Editing a nanobody against a Psychromonas DUF3859 protein

The surface that this nanobody covered was a stretch of beta strands and adjoining loops, where aromatic and aliphatic side chains mingled with polar and acidic ones. It belonged to the target, a DUF3859 domain-containing protein from Psychromonas. Every structure and binding outcome described here was computed, and none was measured.

Target sequence: MAKKKPAIKMQTYGIYSHWDAKSKDLPQVKEFTTDIPAEIDIEFGFVINVKNARGKKAFYCIDHPNVHNKAGEPCEAFTGEVHITNNDWSFYLGDTIWAPIDDKCGPWRMTLELDGTIIADKTFNVFSGEPNTVTKQRFAYL

Starting nanobody: DVQLVESGGGLVQPGGSLRLSCAASESISNVRAMAWYRQGPGEQRELVAVINSDDSTYYADSVKGRFTISRDNAKNMVYLLMSNLRPEDTAVYYCNRKPRGPWGQGTQVTVSS

Here is the predicted structure of the unmutated complex.
Amino acid sequence: MAKKKPAIKMQTYGIYSHWDAKSKDLPQVKEFTTDIPAEIDIEFGFVINVKNARGKKAFYCIDHPNVHNKAGEPCEAFTGEVHITNNDWSFYLGDTIWAPIDDKCGPWRMTLELDGTIIADKTFNVFSGEPNTVTKQRFAYL
Amino acid sequence: DVQLVESGGGLVQPGGSLRLSCAASESISNVRAMAWYRQGPGEQRELVAVINSDDSTYYADSVKGRFTISRDNAKNMVYLLMSNLRPEDTAVYYCNRKPRGPWGQGTQVTVSS
Repeated sequence: MAKKKPAIKMQTYGIYSHWDAKSKDLPQVKEFTTDIPAEIDIEFGFVINVKNARGKKAFYCIDHPNVHNKAGEPCEAFTGEVHITNNDWSFYLGDTIWAPIDDKCGPWRMTLELDGTIIADKTFNVFSGEPNTVTKQRFAYL
Repeated sequence: DVQLVESGGGLVQPGGSLRLSCAASESISNVRAMAWYRQGPGEQRELVAVINSDDSTYYADSVKGRFTISRDNAKNMVYLLMSNLRPEDTAVYYCNRKPRGPWGQGTQVTVSS
């Protein structure tokens, strides 16, 4: 029986609910957007589905404005790997904003790579200048 | 693959002190930041303290002046020294790596007379 080729779909992207690390459930998308307000603990990223790739490794990268890119790498900011455990595999790649907020503004590129090929590639624009209707800045600089 | 293990929690009286520890299974010298969060009963997890790669530190207003975050890169340890503890500090405390770090299992701190 011939193996099927991997099938890739980005299911959701944007701003998500807070992620419960204990449950490891996927977070719920709240807004489809690539424009992300620079707020402490705002959760943003994407959910990708990968079919027919059980047993393979995927490599993720998160590149943001305070990290220098190295020559020859598609993303050198922050990388990791994840094992694909089944043939209908869903994965959340995302992050939160932490203090200080000022150095978090600008483009955040998030990629996922499988078998040497980028299978997801999303850039979020983190920006400041939001209305003051959202509670921010619970931290003091020391 | 990286694992974070918190320890040092316990039962303490108001005004008391505790030192929490977070052991990382891999080097933390190249991370962007390490953070402590806490989650009280029925509450959302909240950011408590951050130590960045340049050793700058940030604290929630509710703990400023009472808590101190520090790290020892040679031992792959992050610490939270908590002093003058209050009942509202009662929570499970979690260590977290930034960006996209794993979470530890947490350590319970209970401040009660």

Numbering runs sequentially along each chain and follows no antibody scheme. At the outset, the binder's CDR1 lay against target H64 and W98, its CDR2 reached W98, A99 and P100, and its CDR3 lay across the strands bearing Y60, I62, F78 and L93 through T96. Each mutant was made from the best design so far, the incumbent, and compared with it. All edits are to the binder.

1. The first mutant was R32P/T57V. R32, in CDR1, had rested on target H64 and W98, while T57, in CDR2, had no stable contact. Our model suggested that the pair enhanced recognition of the target, and both edits were kept. The binder shifted, bringing P32 against target V67, C75 and F78, while V57 stayed out of contact. Binder Y37 and N52 lost their hydrogen bonds to target D41 and W98. A nonpolar ring plausibly suited this greasy patch, though the two edits and the shift could not be separated.

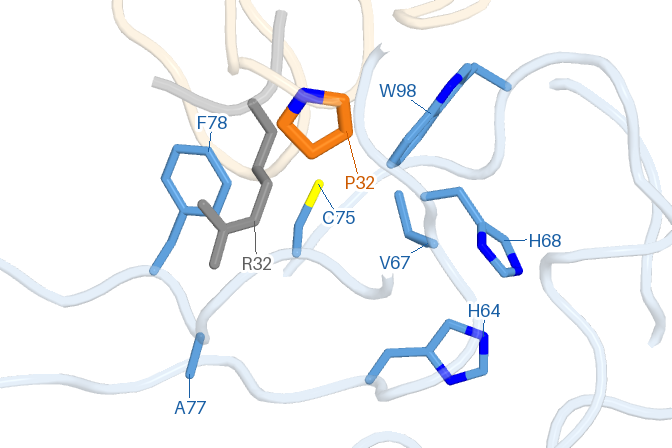
R32P near target H64, V67, C75, F78 and W98, with the old side chain gray, the new one orange and the target's residues blue. Only one of the repeated predictions is pictured each time, with dashes for its possible hydrogen bonds; only those that persist from model to model count as bonds in the text.

2. In P32L/S53R/R100S, the proline had sat on target V67, C75 and F78. S53, in CDR2, had touched target N69 and hydrogen-bonded to the H68 backbone, and R100, in CDR3, had lain across Y60, I62 and L93. The way I saw the prediction, this was a large gain for binding, and the mutant became the incumbent. L32 met target H64, V67 and W98, and R53 met C75. S100 kept only a backbone hydrogen bond to target D95, while the binder's N-terminal D1 picked up V82 and H83. Better packing at 32 and less bulk at 100 may both have helped, but neither was isolated.

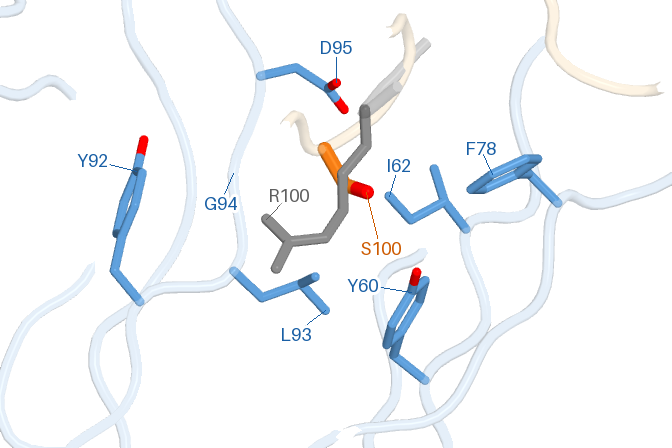
R100S beside target Y60, I62, L93 and D95.

3. Y58L/S100T changed a CDR2 tyrosine that leaned on target A99 and the serine whose backbone bonded to D95. The thing to know about this pair was that it greatly weakened the predicted interaction, so it was dropped. The mutant could not be placed reliably on the target. Losing the flat ring or adding a branch next to the CDR3 backbone could each have been responsible.

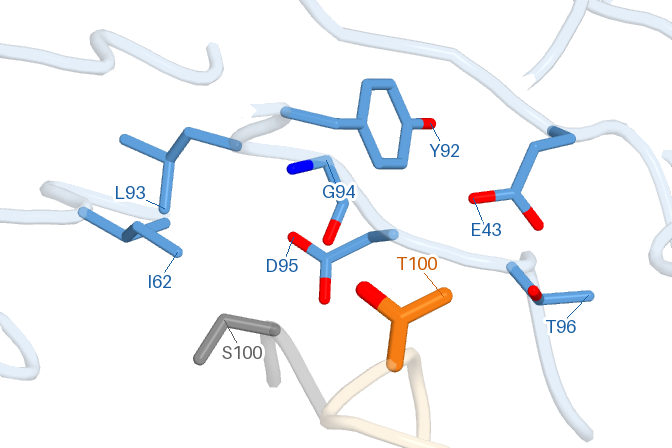
S100T laid onto the incumbent's pose, near target L93, G94 and D95.

4. R53S/S100K replaced the arginine on target C75 and again varied the serine beside D95. With these edits, the modelled hold on the target loosened, and the incumbent stayed. S53 recovered its bond to the target H68 backbone, K100 stretched over Y60, I62, F78, F91 and L93, and binder K98 formed a salt bridge with D95. However, binder D1 let go of target V82 and H83. Perhaps the new packing did not pay for that loss, or for burying part of a lysine.

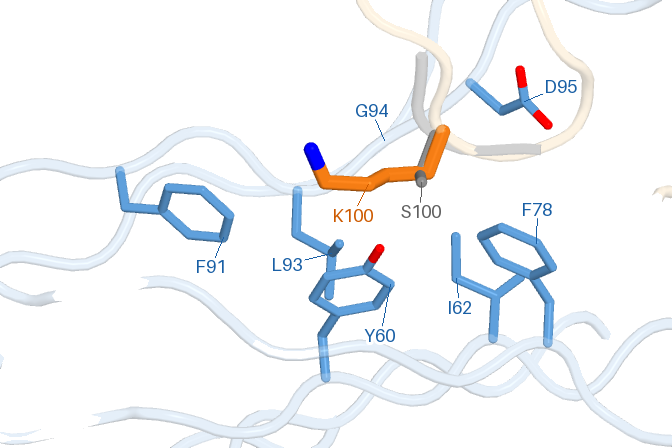
S100K among target Y60, I62, F78, F91 and L93.

5. D54E lengthened a CDR2 aspartate that only grazed target H68, N69 and K70. Under this variant, interaction with the target was predicted to be strongly disfavoured, and it was set aside. No dependable binding mode emerged. The charge was unchanged, so the short side chain itself seemed to matter, perhaps in shaping the CDR2 turn. Its faint contacts did not explain so large an effect.

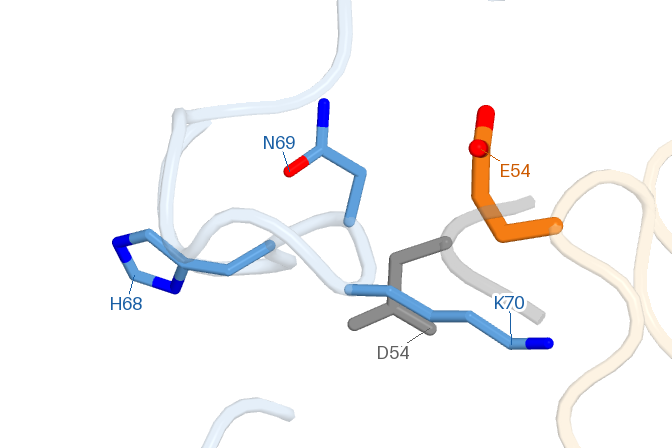
D54E beside target H68, N69 and K70.

6. L32W replaced the leucine lying on target H64, V67 and W98. It seemed from the calculation that this edit, placed in the incumbent, was favourable to binding, and it was carried forward. W32 kept those partners and added target I62, D63, A77, F78 and W108. As a lone edit it could take the credit. The broad indole probably filled a largely hydrophobic hollow that leucine had only partly occupied.

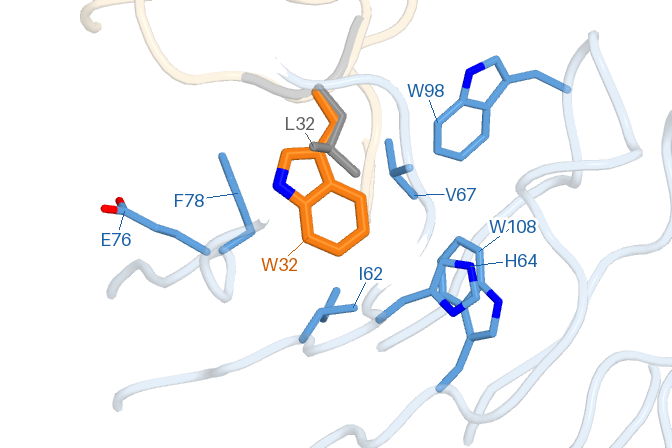
L32W among target I62, H64, V67, F78, W98 and W108.

7. P99G removed the CDR3 proline ring that sat on target I62 and F78. Our model suggested that this severely hindered recognition, and the proline was retained. The complex no longer settled into a trustworthy arrangement. Glycine offers no side chain to pack and frees a backbone that proline restrains, so the edit probably cost both hydrophobic contact and loop shape.

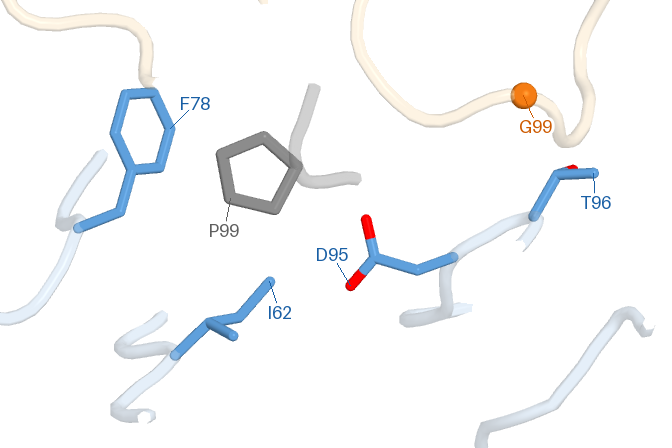
P99G superimposed on the incumbent's pose, near target I62 and F78.

8. N52L/R53F/S100M changed three polar residues. N52, in CDR2, had once more been hydrogen-bonded to target W98, R53 now rested on N69, and S100 bonded to D95. As I read the prediction, this was a heavy loss for binding, and none of the edits was kept. The binder moved, with L52 on target W98, F53 on N69 and C75, and M100 on F78, F91, L93 and G94. The bonds from 52 and 100 vanished, as did the contacts of binder D1 with target V82 and H83 and of binder V31 with F78. New packing, including some on target D41, apparently did not compensate.

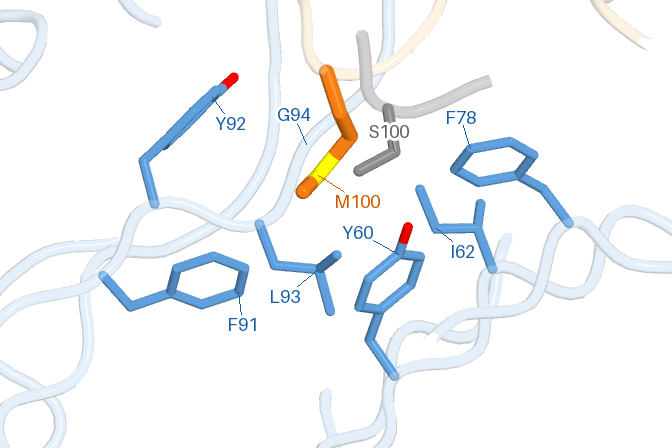
S100M near target F78, F91, L93 and G94.

9. S100D/G101E put acids in place of the serine bonded to target D95 and a CDR3 glycine with no lasting contact. The main point was that the pair sharply weakened the computed interaction, and it was discarded. There was no credible pose to inspect. Repulsion from target D95 and nearby E43 was a reasonable guess, although the loop may also have needed its glycine.

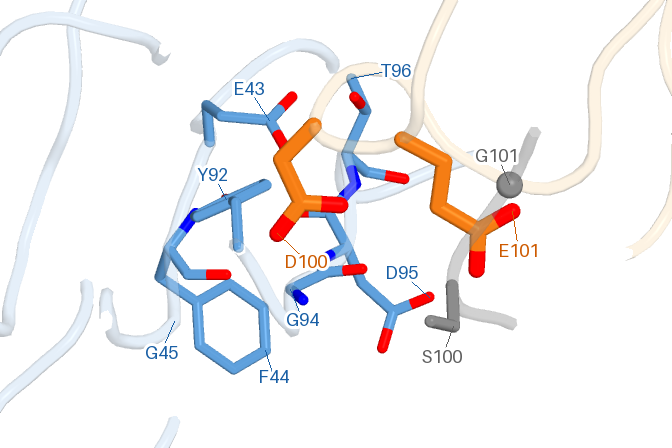
S100D/G101E mapped onto the incumbent's pose, near target E43, G94 and D95.

10. W32R/S100M changed the tryptophan nestled among target I62, V67, F78, W98 and W108, along with the serine at D95. With this pair, the predicted hold loosened greatly, leaving the incumbent in place. R32 hydrogen-bonded to target H64 and the E76 backbone and touched W98, but left much of the hollow empty. M100 packed on target Y60, I62, F78 and L93, while the contacts of binder D1 and V31 fell away. Polar bonds seemed a poor exchange for the indole, though the methionine may have shared the blame.

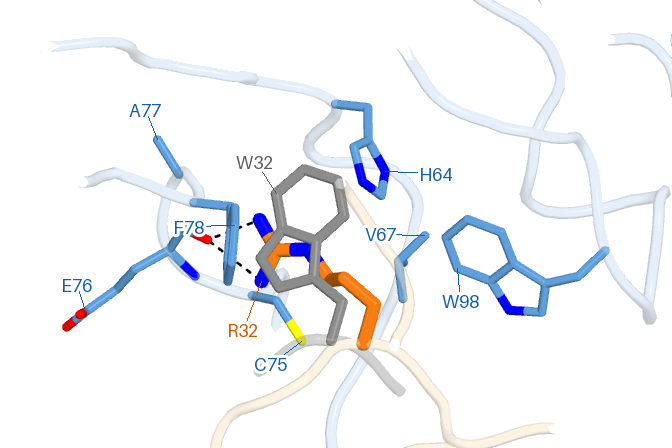
W32R near target H64, E76, F78 and W98.

11. D54S/G101T altered the aspartate skimming target H68, N69 and K70 and the glycine that had no regular partner. Under this variant, interaction was expected to be heavily disfavoured, and it went no further. Its placement on the target was uncertain. Neither old residue had made much contact, so I suspected a change in the shape of one loop or both.

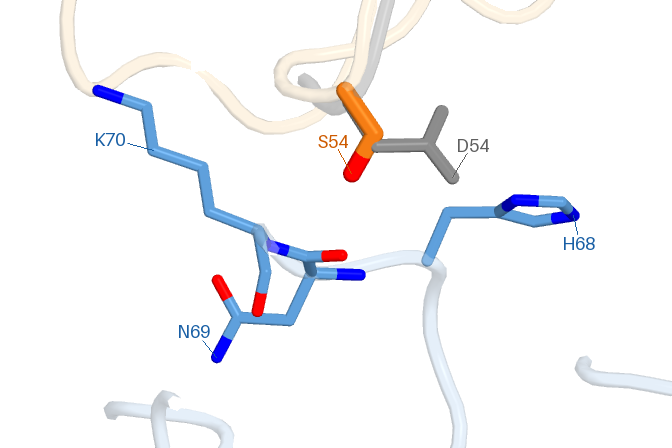
D54S overlaid on the incumbent's pose, beside target H68, N69 and K70.

12. W32R/S100F swapped the tryptophan in the hollow by target F78 and W98 for arginine, and the serine at D95 for an aromatic ring. These edits, placed in the incumbent, seemed highly unfavourable to modelled binding and were not adopted. R32 touched target H64, V67 and W98, and F100 lay on Y60, I62, F91 and L93. Binder R45 and K98 gained salt bridges to target E43 and D95, but binder D1 and V31 again lost their contacts. A ring at 100 evidently could not make up for one removed from 32, and may have added to the cost.

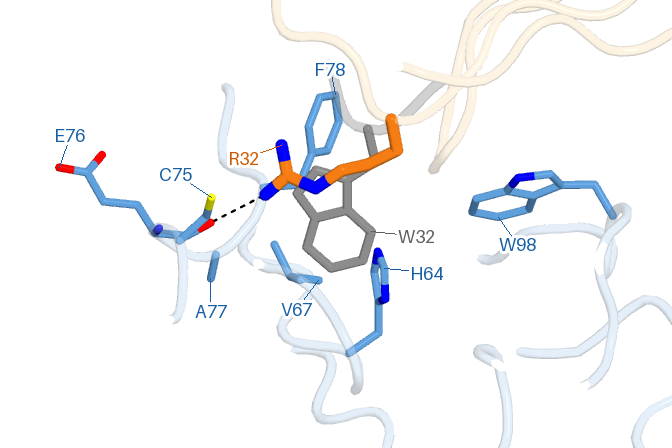
W32R beside target H64, V67, F78 and W98.

13. Y58F/K98L took the hydroxyl off the tyrosine on target A99 and replaced a CDR3 lysine that lay on W98 and hydrogen-bonded to the T96 backbone. Our model suggested that recognition was badly hindered, so the incumbent stood. No convincing complex was obtained. Leucine cannot make the lysine's side-chain hydrogen bond or complement target D95, which made it the likelier culprit, but the tyrosine edit was never tested alone.

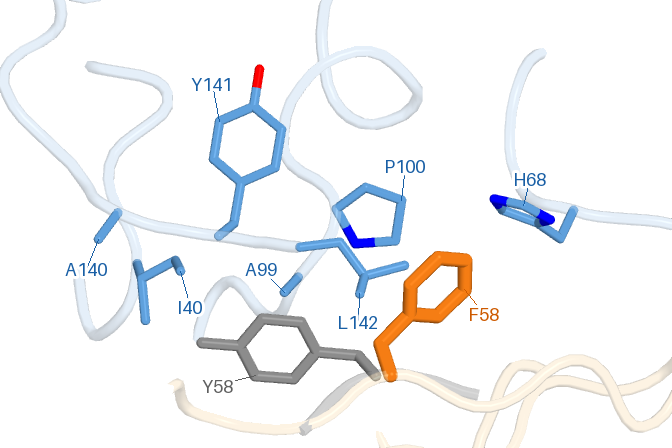
Y58F placed on the incumbent's pose, near target I40, A99 and P100.

14. D54A/S56Y changed the aspartate at the fringe of the target's H68 to K70 loop and a CDR2 serine with no consistent contact. To my eye, the prediction showed a large loss for binding, and the mutant was abandoned. The binding orientation was left unresolved. This fitted a structural role for D54, although the bulky tyrosine could also have interfered.

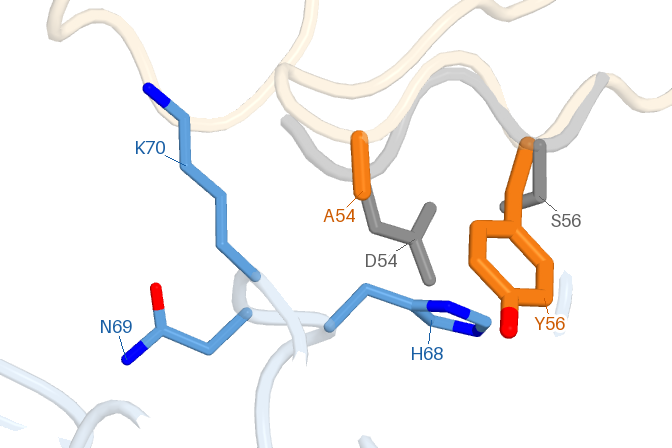
D54A/S56Y laid over the incumbent's pose, beside target H68, N69 and K70.

15. R53Y/Y58I/R97E replaced the arginine on target N69, the tyrosine on A99, and a CDR3 arginine that hydrogen-bonded to Y60 and packed on F78. What mattered here was that the set greatly weakened the predicted interaction, and it was rejected. The model found no pose it could support. Charge reversal at 97, facing a fairly acidic surface, was a plausible cause, but either of the other edits could have contributed.

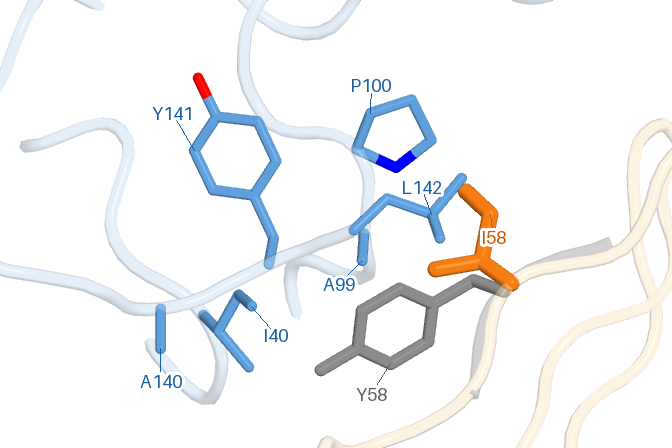
Y58I superimposed on the incumbent's pose, near target I40, A99 and P100.

16. S100W changed only the serine whose backbone bonded to target D95. With this edit, the computed hold loosened markedly, and the serine stayed. W100 kept that bond, added one to the target Y92 backbone and packed on Y60, I62, F91, L93 and G94. Yet binder D1 lost target V82 and H83, as it had with lysine, methionine and phenylalanine at 100. I inferred that bulk here disturbed the binder's seating, however good the local contacts looked.

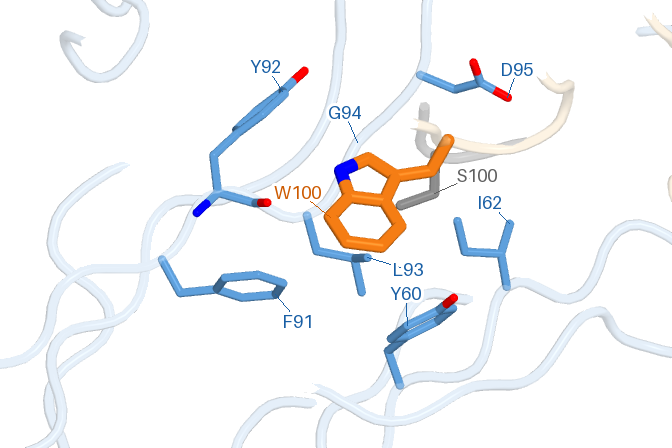
S100W among target Y60, I62, F91, Y92 and L93.

17. N30D/D54R/S56Q altered a CDR1 asparagine that brushed target F78, the aspartate near H68, N69 and K70, and the uninvolved S56. Under these edits, interaction was predicted to be strongly disfavoured, and the incumbent remained. The mutant had no well-defined position on the target. Arginine near target K70 could have been repelled, but the earlier losses with acidic and neutral replacements pointed more simply to a need for aspartate itself.

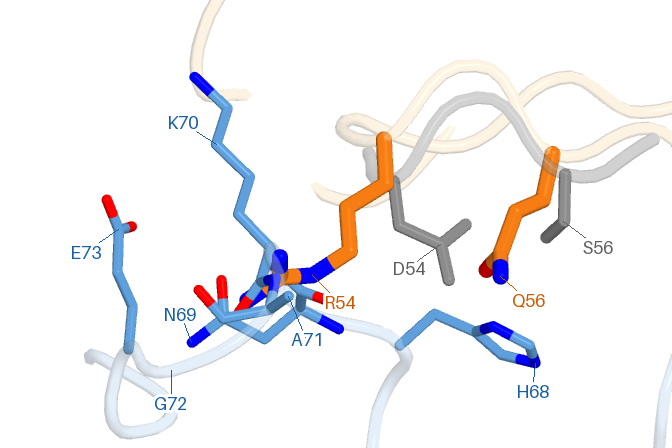
D54R/S56Q mapped onto the incumbent's pose, near target H68, N69 and K70.

18. W32L/N52L/S100R changed the tryptophan packed against target F78 and W98, the asparagine bonded to W98 and the serine bonded to D95. In the model, this combination seemed very unfavourable to binding, and it was not kept. It yielded no reliable structure of the complex. Less filling of the hollow, a missing hydrogen bond and renewed bulk at 100 probably added up, in unknown proportions.

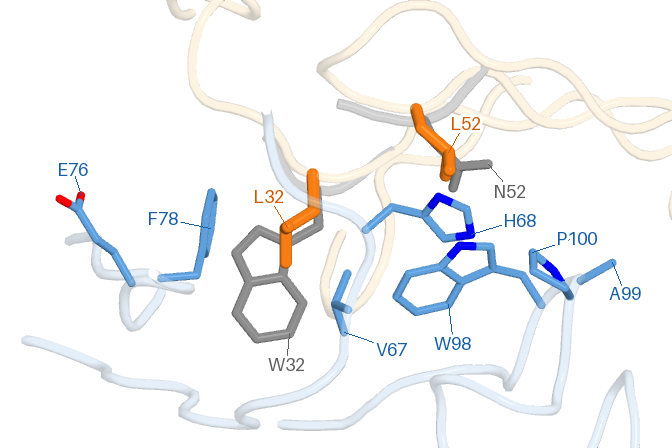
W32L/N52L overlaid on the incumbent's pose, near target V67, F78 and W98.

The best design overall was mutant 6, which differed from the start by R32W/S53R/T57V/R100S. It was predicted to bind far better than the starting nanobody, with a confidently modelled interface.

Final nanobody: DVQLVESGGGLVQPGGSLRLSCAASESISNVWAMAWYRQGPGEQRELVAVINRDDSVYYADSVKGRFTISRDNAKNMVYLLMSNLRPEDTAVYYCNRKPSGPWGQGTQVTVSS

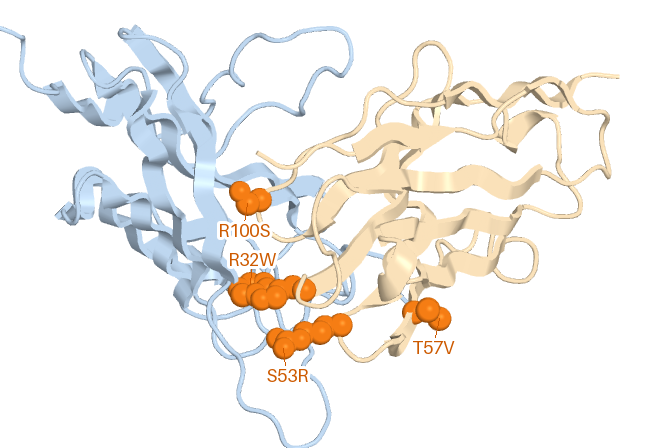
The whole final complex, with the target pale blue, the binder pale orange and the side chains that differ from the start as orange spheres.

For this target, the predictions favoured a large aromatic at binder position 32, filling the hollow lined by target I62, H64, V67, F78, W98 and W108. They also favoured proline at 99, against target I62 and F78, and a small serine at 100, whose backbone bonded to D95 while binder D1 reached V82 and H83. Aspartate was preferred at 54, for reasons its contacts did not reveal.

Around that core, binder N52 and K98 engaged target W98, R97 bonded to Y60, R53 rested on N69 and Y58 on A99. These looked worth keeping, though none was edited alone. The framework contributed too, with binder R45 paired to target D41, L47 on I40 and W98, and Y94 and W103 on W19.

The predictions argued against bulk at 100, glycine at 99 and replacing D54. On evidence from combined edits only, they also discouraged arginine at 32, new acids in CDR3 and the exchange of hydrogen-bonding side chains for leucine. Extra contacts were expected to help at 32, but at 100 they came with weaker predicted binding.